# A helical minibinder and its site on a Nif11 domain-containing protein

Target, a Nif11 domain-containing protein from Methylococcaceae: MISSFREALEQARAALPDSSFAKQEGIDPELIHRINAALGSTDTNDAQLKQLLIESRIALPTAWQNHGGCSEELLDTIDRAILK

Starting minibinder, 94 residues: SYAERVRALRRAHQRGDDKKAILAEFRRLVGDLERALGKLTVDELRDGIEVVEDAMNVLRAFLRANPDDQTGRDIYLALIEIRSSIKDQLEAAQ

The site is mostly helical. One stretch of the target presents R57, I58 and P61 to binder R60 on helix 3 and Y76 on helix 4. Another presents D79 and L83 to binder I80, while target E72, D76 and D79 form salt bridges with the binder's R83 and K87 pair.

All structures and binding effects here are computed predictions, not experimental measurements. Each candidate is compared with the parent sequence, meaning the best design so far.

## Binder positions 60 and 76, beside target I58

The R60S+Y76L candidate is predicted to associate with the target about as readily as the parent sequence. Serine removes a positive charge near target R57 but gives up contact with P61, and leucine cannot make the tyrosine's hydrogen bond to R57. Both still touch target I58, whose backbone gains a hydrogen bond from binder R64. Gains and losses may cancel, and neither mutation is kept.

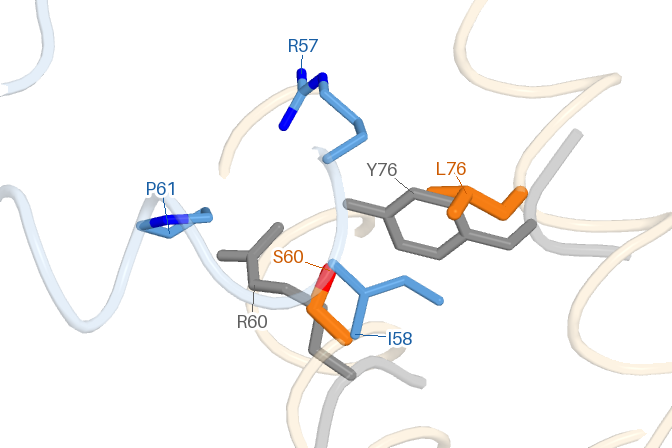
R60S+Y76L beside target R57, I58 and P61, with old side chains in gray, new ones in orange and target residues in blue. Each close-up shows one of several predicted models, with close polar atoms joined by dashes; the description keeps to bonds found in a majority of the models.

## Helix 4 against target D79 to L83, and binder position 64

Predicted binding by the I80K candidate falls far short of the parent sequence's. The isoleucine rests against target D79 and L83, whereas the lysine variant cannot be placed reliably on the target. Despite the nearby aspartate, burying a charge here is probably costly.

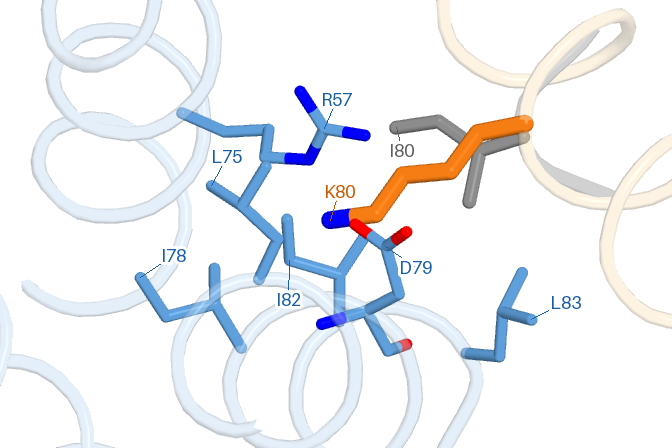
I80K laid onto the parent sequence's pose, with target R57, L75, I78, D79, I82 and L83.

For R64M+S84V, the prediction is greatly improved binding. At binder position 64 on helix 3, arginine and methionine alike only graze target G26 and T62. On helix 4, S84 hardly reaches target L83, but valine lies against D79, R80 and L83. Binder D88 also gains a salt bridge to target R80, and binder R60 exchanges its closeness to target R57 for a hydrogen bond to T62. The valine's added nonpolar surface is a plausible cause, although neither mutation is tested alone. Both enter the parent sequence.

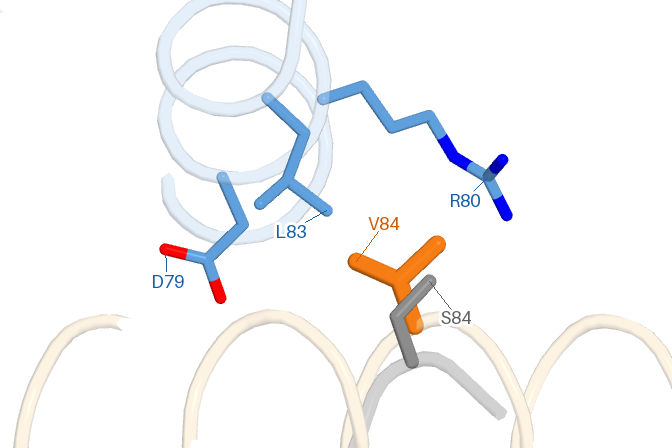
S84V with target D79, R80 and L83.

As a result of I80W, much predicted affinity is lost. The isoleucine's fit against target D79 and L83 gives way to a complex with no dependable geometry. Tryptophan is hydrophobic too, so its bulk or flat shape is the likely obstacle.

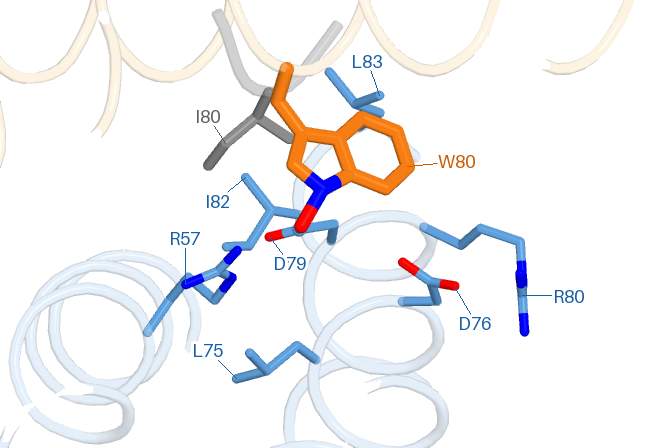
I80W with target R57, L75, D76, D79, R80, I82 and L83.

Grafting I80H onto the parent sequence greatly loosens its modelled grip. Again no trustworthy arrangement emerges. Histidine is smaller than tryptophan, but its polar ring may be a poor substitute for a branched hydrocarbon beside target L83.

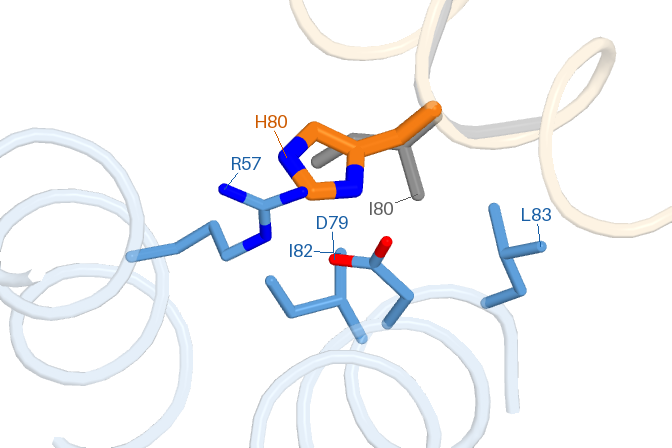
I80H laid onto the parent sequence's pose, with target R57, D79, I82 and L83.

The I80K candidate, now with M64 and V84 in the binder, is predicted to associate far less readily than the parent sequence. Its position on the target is uncertain, so the added packing nearby apparently cannot make up for the isoleucine. The binder keeps I80.

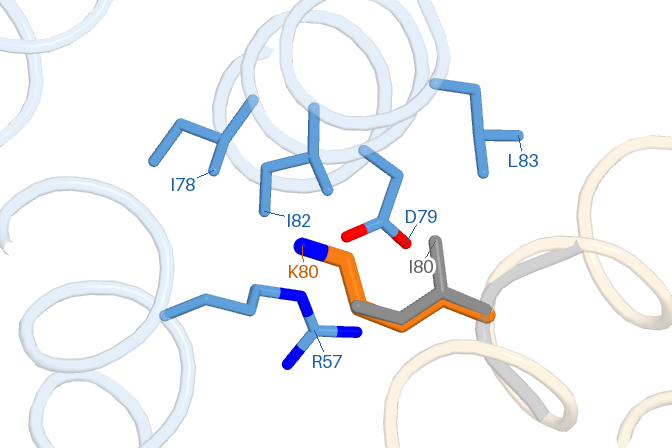
I80K overlaid on the parent sequence's pose, with target R57, I78, D79, I82 and L83.

Computed binding by the D88I candidate resembles that of the parent sequence. The helix 4 aspartate forms a salt bridge with target R80, which isoleucine scarcely reaches. Binder E91 takes over the pairing, which may explain the tolerance. D88 stays.

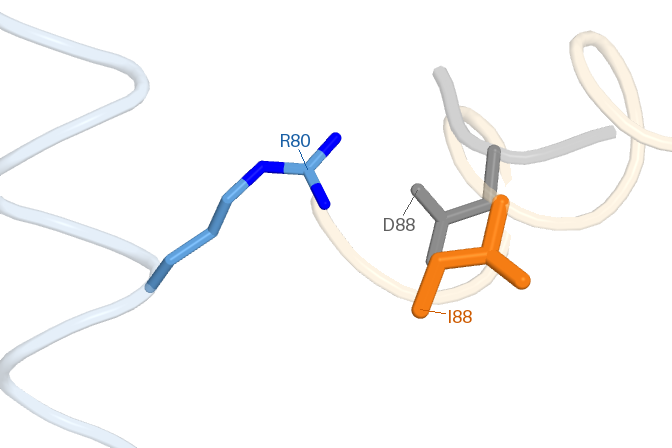
D88I with target R80.

## Helix 3 against target P61 and T62

For R60K, the calculation indicates impaired binding. Lysine preserves the charge, the contact with target I58 and the hydrogen bond to T62, but no longer rests on P61. Its slimmer tip may cover the proline less well than arginine's flat guanidinium group, and it is not adopted.

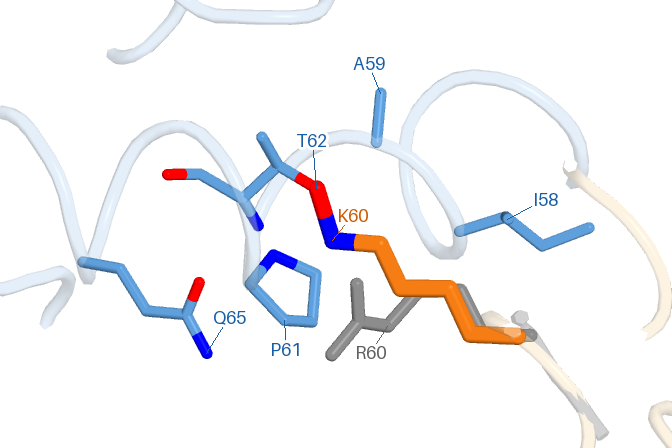
R60K with target I58, A59, P61, T62 and Q65.

With R60L+E81F, predicted affinity drops steeply. Leucine retains contact with target I58 and P61 but cannot hydrogen-bond to T62. On helix 4, phenylalanine leans on target L83, as the glutamate does. The lost bond, the new aromatic bulk or the removed negative charge could each contribute, and this candidate cannot separate them. Both mutations are set aside.

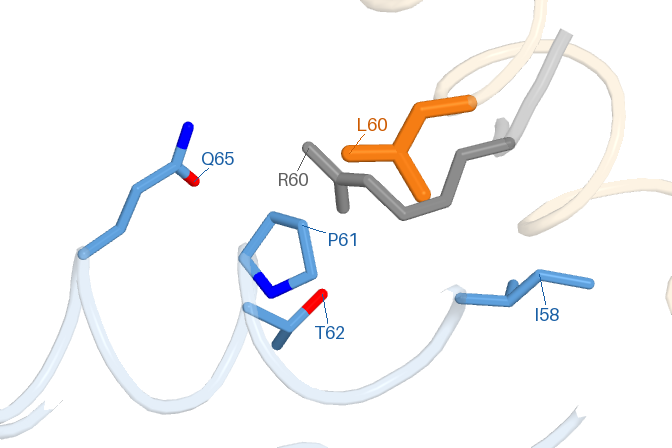
R60L with target I58, P61, T62 and Q65.

Introducing M64Y leaves the modelled grip essentially unchanged. Methionine brushes target G26 and T62, and tyrosine brushes only G26, in a loop. With so little contact, there seems to be little to gain or lose, and M64 remains.

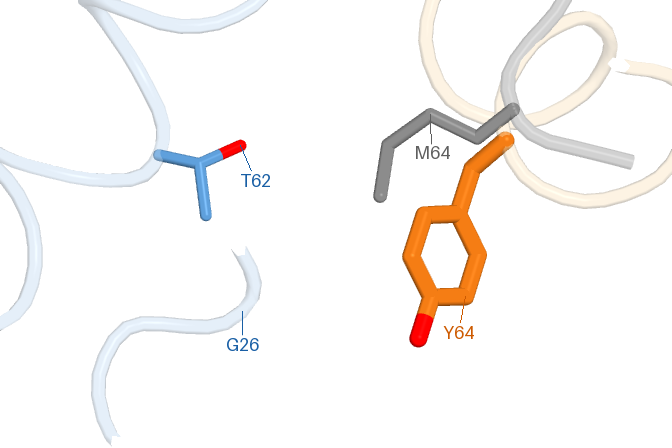
M64Y with target G26 and T62.

## Positions 76 and 84 along helix 4

The Y76F candidate is expected to associate more readily than the parent sequence. In this background the tyrosine touches target I58 without the hydrogen bond to R57 that it makes in the starting design. Phenylalanine lies against both residues, and binder R60 gains a hydrogen bond to the backbone of target I58. Shedding a hydroxyl with no partner on the target probably lets the ring settle better. Y76F is carried forward.

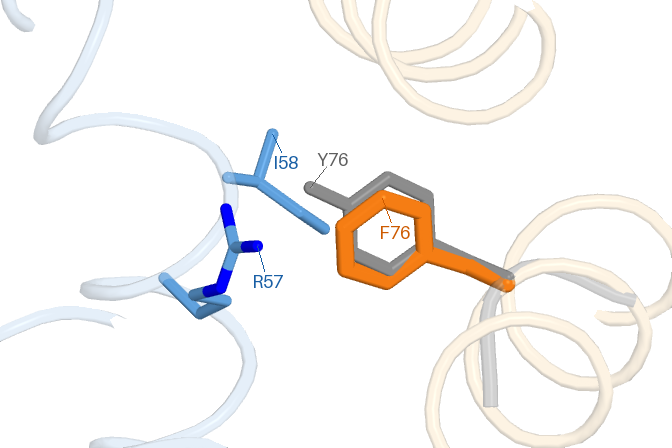
Y76F with target R57 and I58.

Predicted binding by the V84F candidate is close to that of the parent sequence. The ring covers target D79, R80 and L83, as valine does. Binder L77 gains contact with target I82, and binder R83 is no longer near the like charge of target R57. However, salt bridges are lost from binder R83 to target D79 and from binder D88 to target R80. The exchange appears even, and V84 is retained.

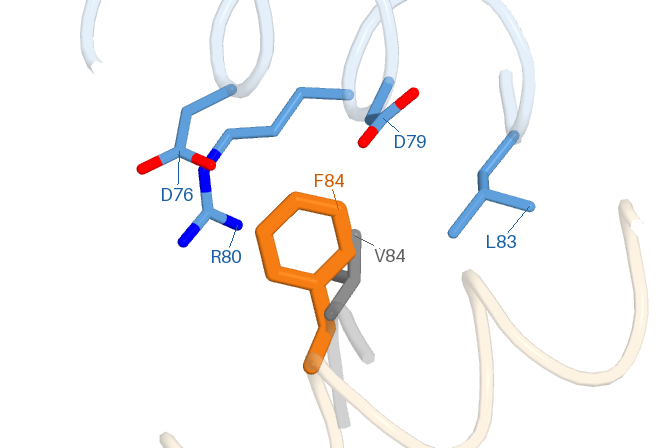
V84F with target D76, D79, R80 and L83.

The prediction for F76E is weaker binding. Glutamate might seem a natural partner for target R57, but it touches I54 and I58 instead, and it is binder E53 that pairs with that arginine. Binder R60 also loses its contact with target P61 and its hydrogen bond to the I58 backbone. Aromatic packing seems more useful here than a negative charge, and F76 stays.

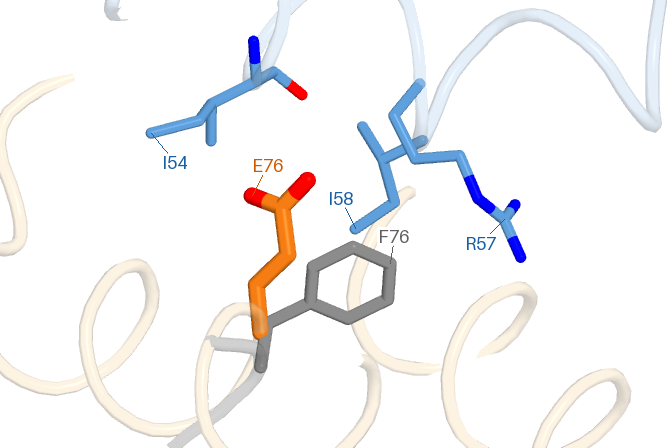
F76E with target I54, R57 and I58.

## The target surface from Q51 to Q65

As a result of R60S, predicted affinity is gained. Serine gives up arginine's packing against target I58, but keeps the P61 contact and the hydrogen bonds to T62 and the I58 backbone, and adds one to the T62 backbone. Binder M64 now meets target A59 and binder R83 meets target L75, although binder K87 loses its salt bridge to target D76.

A small hydroxyl-bearing side chain may let the surfaces sit closer. Serine makes none of these hydrogen bonds in the earlier R60S+Y76L candidate, which suggests that its value depends on its neighbours. R60S joins the parent sequence.

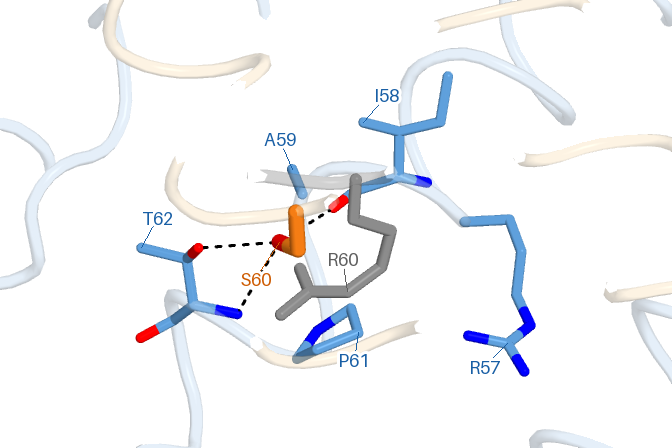
R60S with target R57, I58, A59, P61 and T62.

Grafting N57Y onto binder helix 3 leaves the computed grip about the same. Asparagine only skims target P61, whereas tyrosine lies against P61 and Q65. The contacts do not explain why this brings no benefit, and the mutation is not kept.

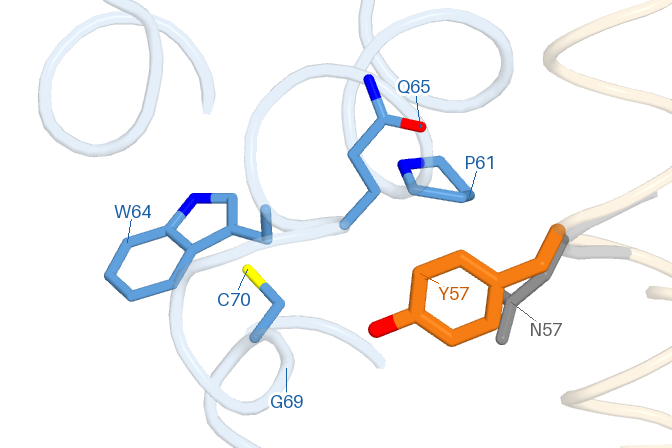
N57Y with target P61, W64, Q65, G69 and C70.

The R73E candidate is predicted to associate about as readily as the parent sequence. On helix 4, arginine makes only glancing contact with target Q51, I54, E55 and I58. Glutamate hydrogen-bonds to Q51 and rests against I54 and I58, but these gains may merely repay the cost of displacing water. R73 stays.

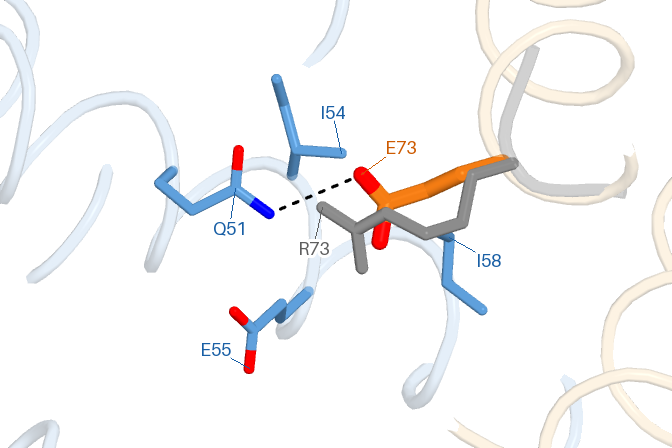
R73E with target Q51, I54, E55 and I58.

## The interface as a whole

The best design carries R60S+R64M+Y76F+S84V and is predicted to bind far better than the start, with a confidently modelled interface.

Its sequence: SYAERVRALRRAHQRGDDKKAILAEFRRLVGDLERALGKLTVDELRDGIEVVEDAMNVLSAFLMANPDDQTGRDIFLALIEIRVSIKDQLEAAQ

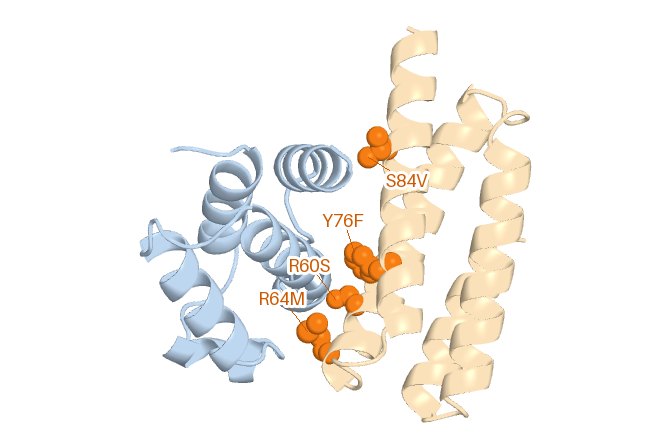
The whole final complex, with the target in pale blue, the binder in pale orange and the side chains that differ from the start as orange spheres.

The predictions favor a nonpolar ridge on binder helix 4. Position 80 is best served by a compact aliphatic side chain: isoleucine fits against target D79, I82 and L83, while lysine, histidine and tryptophan all fare far worse. Position 76 favors phenylalanine against target R57 and I58 over tyrosine or glutamate. Position 84 accepts either valine or phenylalanine against target D79, R80 and L83.

On helix 3, with that ridge in place, the predictions favor serine at position 60, touching target P61 and hydrogen-bonding to I58 and T62. They disfavor lysine there, and also leucine combined with E81F.

Complementary charges flank these contacts, with binder R83 facing target E72 and D79, binder K87 facing target E72, and binder D88 offering a replaceable partner for target R80. Tyrosine at binder position 57 or 64 and glutamate at 73 bring no clear predicted gain, so added bulk or contact alone is not enough on this target.